# A minibinder against a Streptomyces signal peptidase

A tryptophan on a short helix is the most distinctive residue of this site on an S26 family signal peptidase from Streptomyces. Beside it lie a largely hydrophobic sheet surface and a strand edge open to backbone pairing.

Target sequence: MSERGREPTAPFGVAEVSGPSMYPTLRQGDQLLVHYGARVRPGDVAVLRHPLQQDLLIVKRLVERRGGGWWVLGDNPGAEGDSRVFGAVPPELLLGRVCGRFRPRRPDQRSAAAVASWVLTAVRPVLCDRSVSRRLRAR

Starting binder sequence: MKVRISDSDRRRFRRLLRQFARALRERLKRLKNKKRFSREDRLDLRLAIIFSYVLKTADFFIRVQ

The predicted pose of the binder on its target:
């Protein structure tokens, strides 16, 4: 009962991206800095529990409040698995806001140009973007 | 939410830390050569400091789709 019940020492955590739903904003293998319990607004990227799949965590962009919850979309227009499929997400399933990402260098990125580019882009904030819904309407 | 760290995850985590440290050192080296820090540079540095703390102290992380 001792240390297992203690809260984390900091409000931040790390999450690893698996899958294409937030491409090109986030890519497979990106490491995300997550601010747990942070206030969120439309356009933020957040980590949530999937509403229909126990133990599955998802990362999506918050588009708008709907019915007391959040309508969430992936940034990748070719991917499914967001509110278009499962509807608005109750706020209790929101875990935290994604504030930044670290993109590890791939082994095949060995040229001087690739390494230089990687150095400049490896650690970046994840920005609020309210234009995603228009892009995903795709016309 | 917590995910237990396996031995393979721990090894991968150490590799990530080394890459992170490399990226940060090289970024700082480039910034030392600039006459001015942009707002973007300052935000990137603040983010990197928080990230460094979290990576060094975290016993767990999660996977997200």
């Amino acid at each position: 009962m001792s240390e297992r019940g203690r809260e984390p020492t900091a409000p931040f955590g790390v999450a690893e991206v698996s899958g294409p739903s937030m491409y090109p904003t986030l890519r497979q293998g990106d490491q995300l800095l997550v601010h747990y319990g942070a206030r969120v607004r439309p356009g933020d990227v957040a980590v949530l529990r999937h509403p229909l799949q126990q133990d599955l965590l998802i990362v999506k962009r918050l588009v708008e409040r709907r019915g007391g919850g959040w309508w969430v979309l992936g940034d990748n227009p070719g991917a499914e698995g967001d509110s278009r499929v499962f509807g608005a997400v109750p706020p209790e399933l929101l875990l935290g806001r994604v504030c930044g990402r670290f993109r590890p260098r791939r082994p095949d990125q060995r040229s001087a140009a690739a390494v230089a580019s990687w150095v400049l882009t490896a650690v970046r904030p994840v920005l609020c973007d309210r234009s995603v819904s228009r892009r995903l309407r795709a016309r | 939410m917590k995910v237990r760290i396996s031995d393979s995850d721990r090894r991968r985590f150490r590799r990530l830390l080394r890459q992170f440290a490399r990226a940060l050192r090289e970024r700082l080296k480039r910034l030392k050569n600039k006459k001015r820090f942009s707002r973007e540079d300052r935000l990137d540095l603040r983010l990197a400091i928080i990230f460094s703390y979290v990576l060094k102290t975290a016993d767990f992380f999660i996977r997200v789709q």

The 65-residue binder laid two helices against the site and paired its C-terminal strand with the target's edge. All structures and binding changes here were computed, and none were measured at the bench. Each round mutated the best binder so far, called the parent sequence, and was compared with it.

## The first helix and the strand edge

Round 1 introduced p.Ala23Ile in the binder's first helix, where alanine had touched target Trp118. Predicted affinity was higher, and the mutation entered the parent sequence. Isoleucine kept that contact and also reached target Phe102 and Val123, probably filling hydrophobic space that a methyl group had left empty.

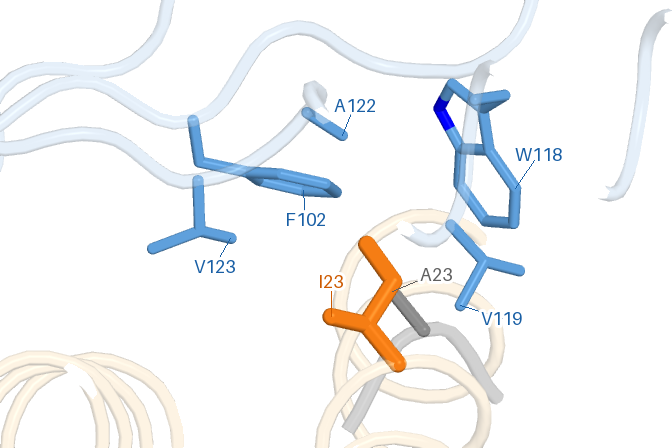
The p.Ala23Ile site with target Phe102, Trp118 and Val123, showing the old side chain in gray, the new in orange and target residues in blue. In every panel, a dashed line is a polar contact in that particular model; the text follows the consensus of the predictions, so the two can differ.

Round 2 tested p.Arg27Trp/p.Ile62Val. Binder Arg27 had hydrogen-bonded to the backbone of target Leu120 and Val123, while Ile62, in the binder's strand, had rested on target Ala15 and Leu57 and paired with the Glu16 backbone. The combination was predicted to be deleterious and was dropped. Valine preserved isoleucine's contacts, but tryptophan found no stable partner. The lost arginine bonds were the likelier cause, although neither mutation was tested alone.

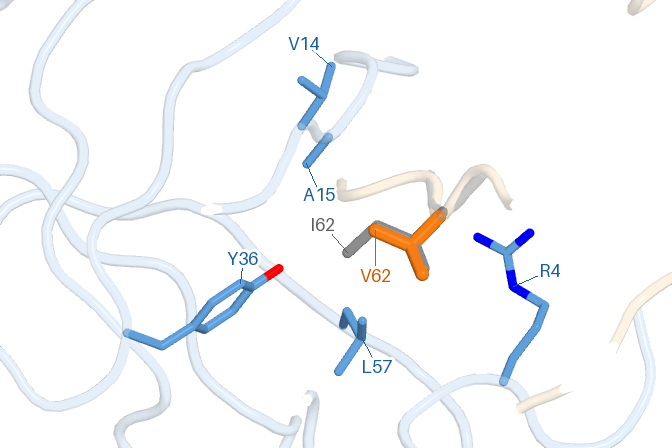
The p.Ile62Val site with target Val14, Ala15 and Leu57.

## The second helix against the sheet

In round 3, p.Phe51Ile replaced a ring in the binder's second helix that had nestled among target Gln31, Leu32, Leu33, Arg101 and Phe102. Predicted affinity was far lower, and the parent sequence stood. The binder could no longer be placed reliably, suggesting that a shorter, branched side chain could not cover the surface spanned by the flat ring.

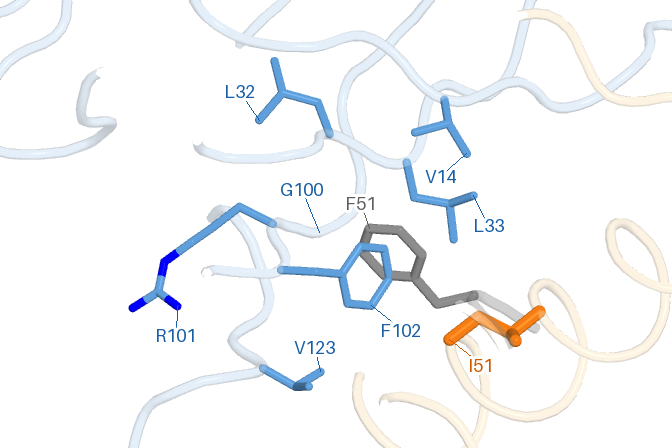
The p.Phe51Ile site with target Leu32, Leu33, Arg101 and Phe102.

Round 4 made p.Leu47Tyr, one turn away, where leucine had lain against target Gly100, Val123, Arg124 and Pro125. This was computed to be strongly unfavorable and was rejected. Tyrosine touched only target Cys99 and Pro125, and binder Arg30 lost its contact with target Leu120. The ring was probably too bulky for this spot.

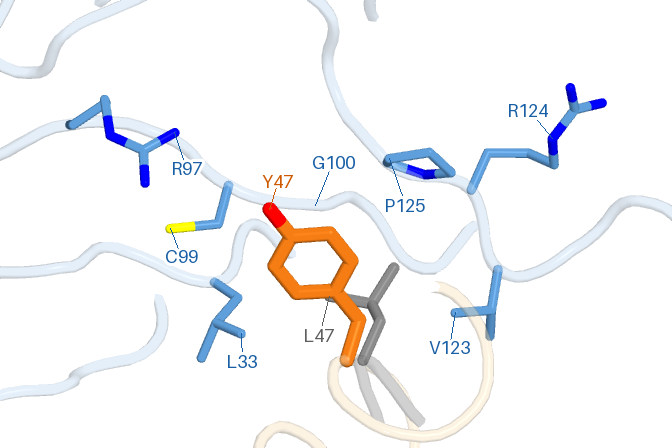
The p.Leu47Tyr site with target Cys99, Val123, Arg124 and Pro125.

Round 5 exchanged the same leucine through p.Leu47His. Predicted affinity fell sharply, so leucine stayed. Histidine retained only target Pro125, suggesting that even a smaller ring, rigid and polar, fitted this mostly nonpolar recess poorly.

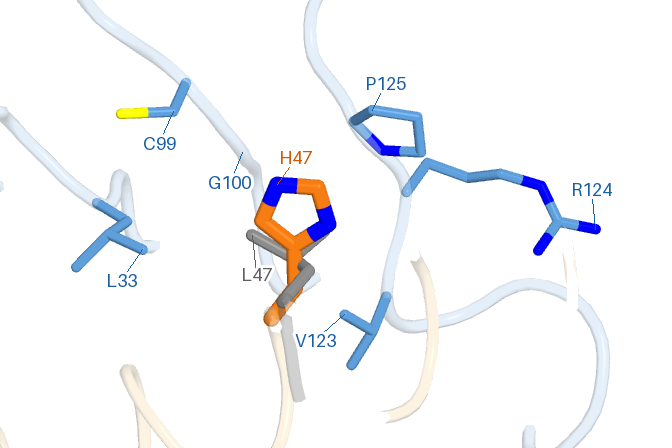
The p.Leu47His site with target Gly100, Val123, Arg124 and Pro125.

## The hydrophobic center and its charged rim

Round 6 combined p.Phe20Met/p.Phe60Thr. Binder Phe20, in the first helix, had pressed against target Phe102 and Val123, whereas Phe60, in the strand, had no consistent partner. The pair was predicted to be beneficial and was carried forward. Methionine kept both contacts, and threonine just grazed target Val14. A flexible methionine may have settled more easily beside binder Ile23, but the contacts did not explain the gain or assign it to either mutation.

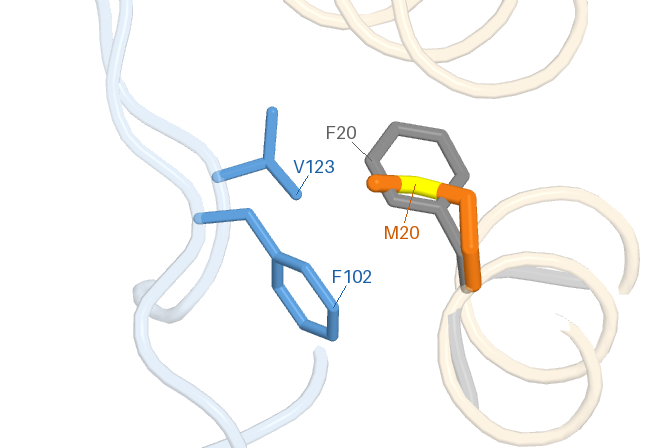
The p.Phe20Met site with target Phe102 and Val123.

Round 7 reversed a charge in the second helix with p.Glu40Lys, at a glutamate that had only brushed target Arg124. The change was predicted to be neutral and was not kept. Lysine sat near the arginine's like charge, perhaps tolerated because it could turn toward solvent.

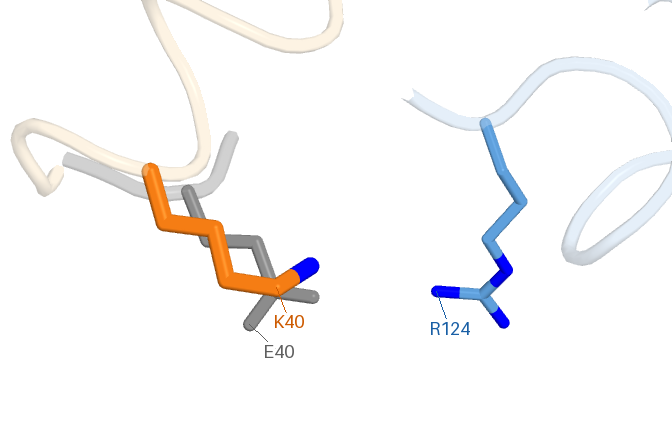
The p.Glu40Lys site with target Arg124.

Round 8 brought together p.Arg27Asp/p.Glu40Asn/p.Phe51Ile/p.Arg63Val. Binder Arg27 had bonded to the backbone of target Val123, Glu40 had skimmed target Arg124, Phe51 had covered the sheet, and Arg63 had formed a salt bridge with target Glu16. The set was computed to be highly unfavorable and was discarded. No dependable binding arrangement emerged. Since p.Phe51Ile had done the same alone, it could account for the result, leaving the other mutations' effects unknown.

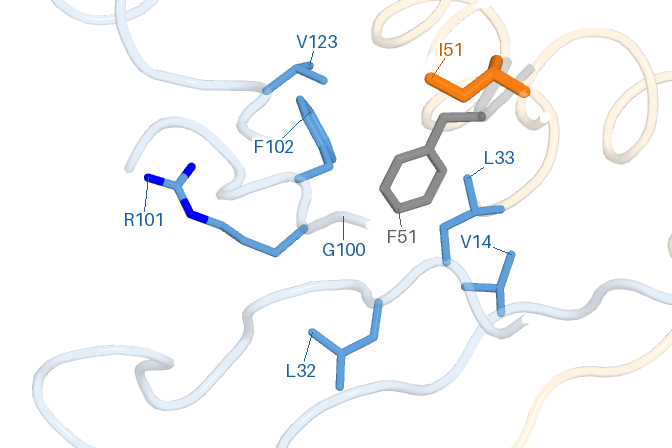
The p.Phe51Ile site with target Val14, Leu33, Arg101 and Phe102.

## The paired strand and the neighboring helices

Round 9 removed a side chain with p.Ile62Gly. The isoleucine had contacted target Ala15 and Leu57 while its backbone paired with target Glu16. Predicted affinity was lower, and the parent sequence was unchanged. Glycine maintained the backbone bond but lost both packing contacts. Strand pairing apparently needed hydrophobic support, and glycine's flexibility may also have loosened the strand.

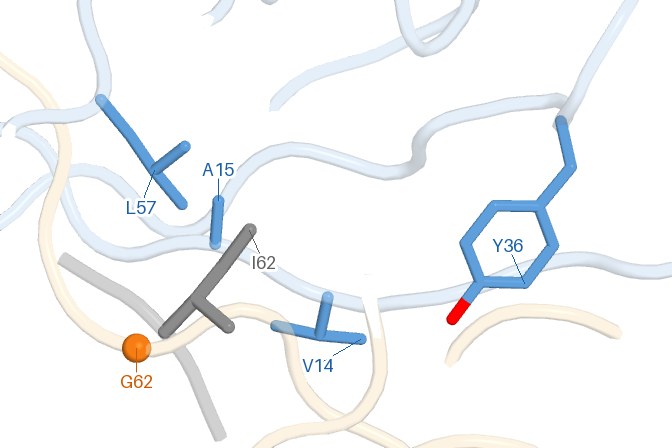
The p.Ile62Gly site with target Ala15 and Leu57.

Round 10 tried p.Arg12Asn/p.Leu47Val. Binder Arg12, in the first helix, had by then only faint contact with target Glu16, and Leu47 still met target Gly100, Val123, Arg124 and Pro125. The result was computed to be favorable and became the parent sequence. Asparagine had no lasting partner and valine touched only target Pro125, but binder Phe13, Leu43 and Ile50 gained contacts with target Val14, Pro125 and Phe12, respectively. Unlike the rings tried earlier, a small valine may have let the helix settle better, though the asparagine could also have contributed.

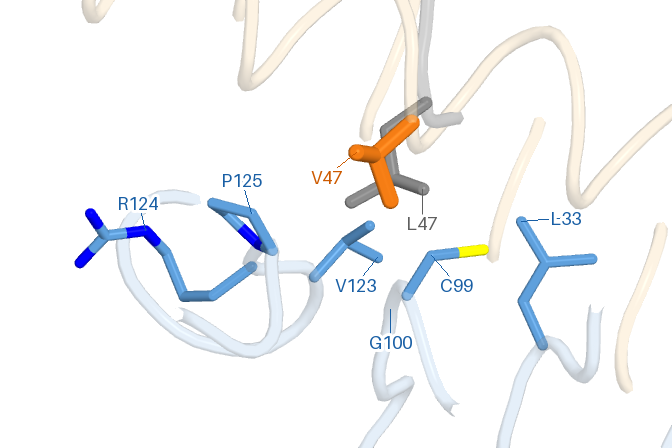
The p.Leu47Val site with target Gly100, Val123, Arg124 and Pro125.

In round 11, p.Arg63Lys altered the strand residue that had formed a salt bridge with target Glu16. Predicted affinity was essentially unchanged, and arginine was retained. Lysine still lay against the glutamate without the bridge, suggesting that this exact pairing mattered little while the positive charge remained.

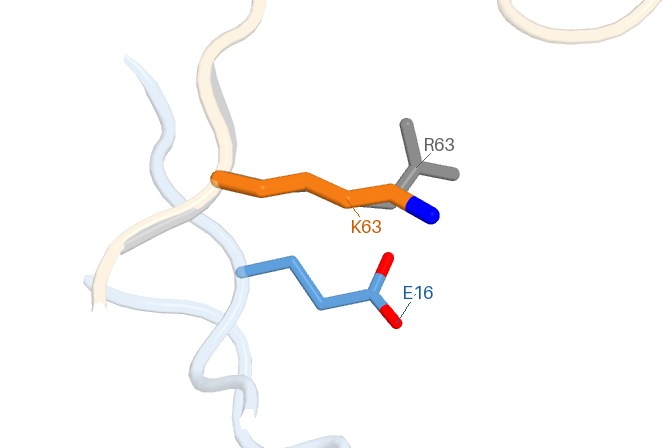
The p.Arg63Lys site with target Glu16.

Round 12 applied p.Phe13Glu/p.Ile62Ala. Binder Phe13 had leaned on target Val14, and Ile62 had covered target Ala15 and Leu57 while pairing with the Val14 and Glu16 backbone. These mutations were predicted to be deleterious and were set aside. Glutamate made no persistent contact, and alanine kept only the bond to target Glu16. Both removed hydrophobic cover from the strand edge, so either could have been responsible.

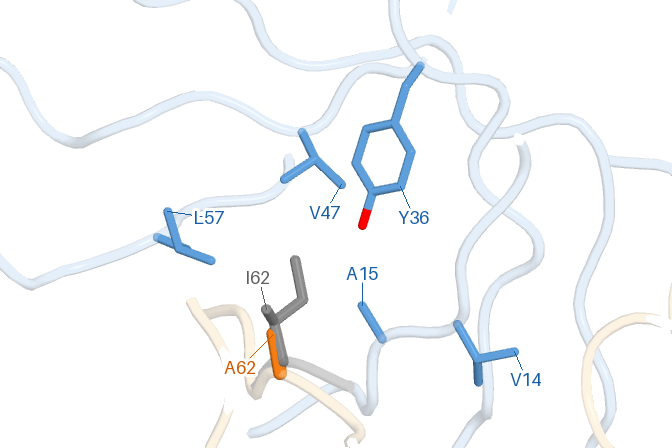
The p.Ile62Ala site with target Val14, Ala15 and Leu57.

Round 13 introduced p.Gln19Val/p.Arg27Val/p.Arg30Trp/p.Ile62Lys. Binder Gln19 had touched target Trp118 and bonded to the Arg105 backbone, and Arg27 had bonded to the backbone of target Val119, Leu120 and Val123. Binder Arg30 had rested on target Leu120, and Ile62 on target Ala15 and Leu57. Predicted affinity was much lower, and none were kept. The modelled placement was too uncertain to read contacts. Valines cannot form side-chain hydrogen bonds and lysine brings charge to a nonpolar patch, but no single cause could be isolated.

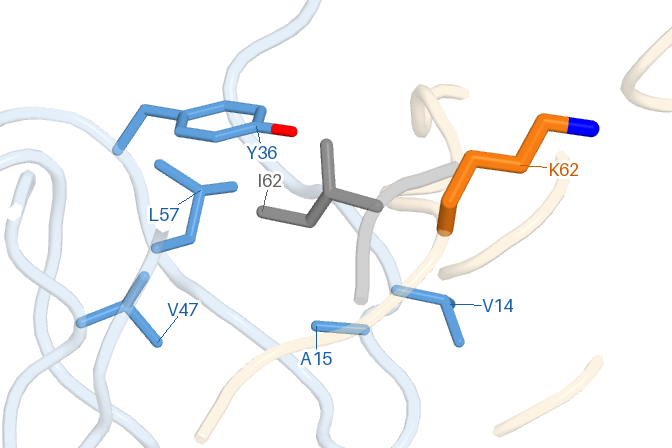
The p.Ile62Lys site with target Val14, Ala15 and Leu57.

## Along the two helices

Round 14 tested p.Leu16Met/p.Leu43Ala/p.Arg46Glu/p.Ile50Leu. Binder Leu16 had contacted target Gln31, Phe102 and Pro104. In the second helix, Leu43 had met target Pro125, Ile50 had met target Phe12 and Leu33, and Arg46 had no regular partner. Predicted affinity was higher, and all four joined the parent sequence. Methionine and leucine kept their predecessors' partners, alanine hardly reached the proline, and glutamate stayed free. Binder Val47 and Ala48 gained target Arg124 and Val123, respectively, suggesting a closer-seated helix, although no individual mutation could be credited.

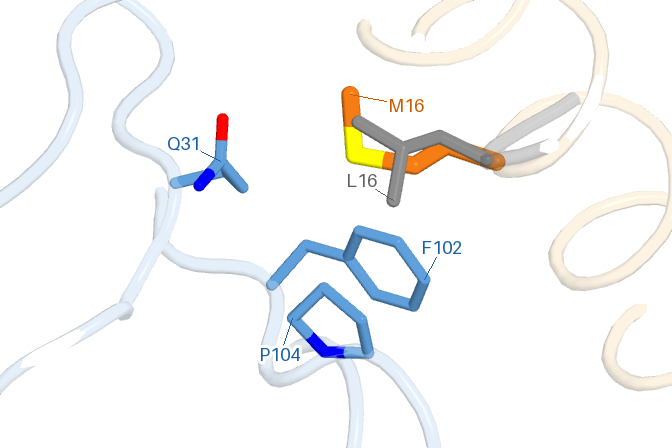
The p.Leu16Met site with target Gln31, Phe102 and Pro104.

Round 15 made p.Tyr53Glu/p.Ala58Pro, in the second helix and the loop after it, where neither residue had consistently touched the target. The pair was predicted to be strongly deleterious and was rejected. The replacements made no stable contacts either, while binder Gln19 lost its bond to target Arg105. Direct contacts offered little explanation, but proline may have distorted the turn into the strand, or tyrosine may have supported the binder's own fold.

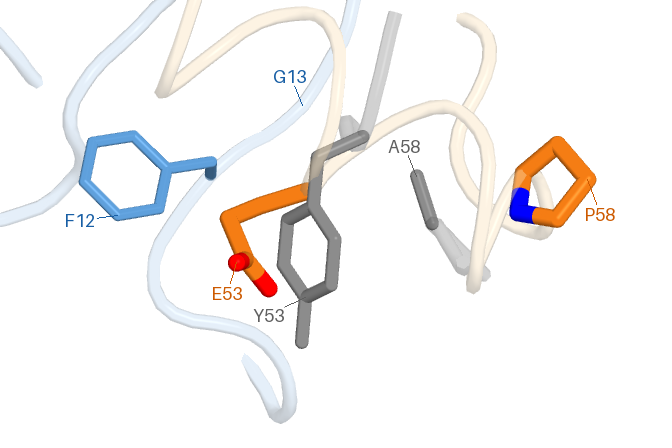
The p.Tyr53Glu/p.Ala58Pro sites with target Phe12 and Gly13.

Round 16 paired p.Phe13Glu/p.Val47Leu. Binder Phe13 had touched target Val14, and Val47 had touched target Arg124 and Pro125. Predicted affinity dropped steeply, so the parent sequence remained. No trustworthy complex was obtained. Charge beside a hydrophobic residue and extra bulk under the second helix were both plausible causes.

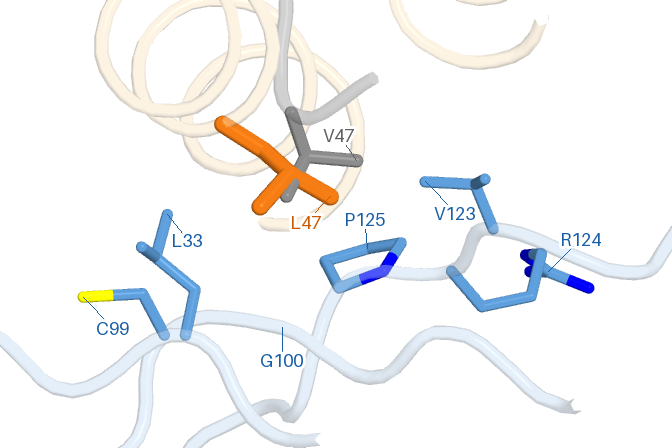
The p.Val47Leu site with target Val123, Arg124 and Pro125.

Round 17 used p.Lys2Ile/p.Val47Leu, changing a lysine near the binder's N-terminus that had no steady partner and the valine beside target Arg124 and Pro125. This was computed to be very unfavorable and was not adopted. Isoleucine stayed clear of the target. Leucine regained target Gly100 and Val123, yet binder Ala48 lost target Val123 and binder Arg27 lost its bond to target Val119. The larger residue may have propped the helix away, though an effect of p.Lys2Ile could not be excluded.

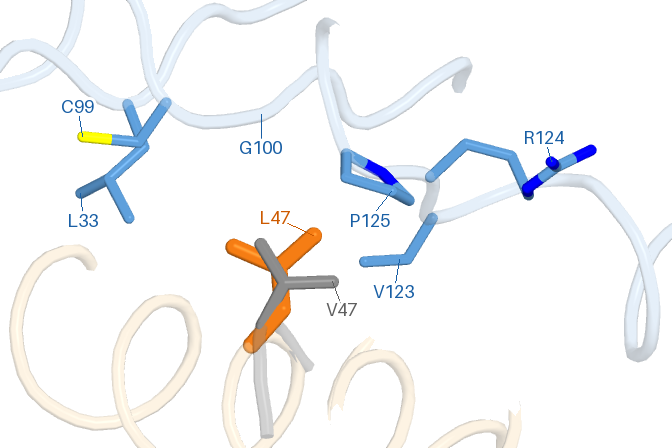
The p.Val47Leu site with target Gly100, Val123, Arg124 and Pro125.

In round 18, p.Glu26Lys/p.Arg30Phe changed first-helix residues that had lain against target Val119 and Leu120, respectively. Predicted affinity was far lower, and the pair was dropped. Lysine scarcely reached the valine and phenylalanine had no stable contact, while binder Gln19 lost its bond to target Arg105 and binder Met20 lost target Val123. The helix probably shifted, though either mutation could have caused this.

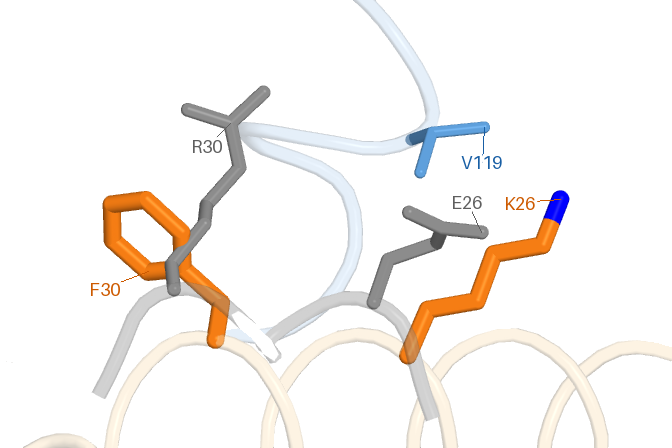
The p.Glu26Lys/p.Arg30Phe sites with target Val119, with the old binder superimposed on the new pose.

## What the target asks of a binder

The best design came from round 14 and carried the mutations of rounds 1, 6, 10 and 14. Its interface was modelled with confidence, and its predicted affinity was far higher than that of the starting binder.

Final binder sequence: MKVRISDSDRRNFRRMLRQMARILRERLKRLKNKKRFSREDRADLEVAILFSYVLKTADTFIRVQ

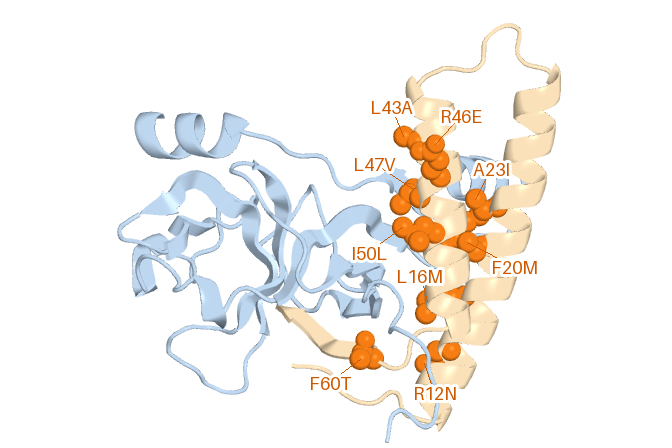
The final complex, with the target in pale blue, the binder in pale orange and side chains differing from the start as orange spheres.

The predictions favored a hydrophobic center fitted to the target's shape. The clearest evidence supported phenylalanine at binder position 51, over target Leu33 and Phe102, and isoleucine at 23, against target Phe102, Trp118 and Val123. Methionines at binder positions 16 and 20 and leucine at 50 suited this center, although they arrived with other mutations. At binder position 47, beside target Pro125, the predictions leaned toward a small valine, even though leucine touched more of the target.

At the strand edge, they favored backbone pairing with target Val14, Glu16 and Ser18, supported by binder Ile62 and Val64, the latter never varied. Less directly, they supported keeping binder Phe13 on target Val14, binder Gln19 and Arg27 as hydrogen-bond partners for the target backbone, and binder Glu26 and Arg30 along the target's helix. Lysine was tolerated at binder positions 40 and 63.

The predictions argued against rings at binder position 47, isoleucine in place of Phe51, and stripping the side chain from position 62. They also disfavored changing binder Tyr53 and Ala58 together to glutamate and proline, although neither touched the target steadily.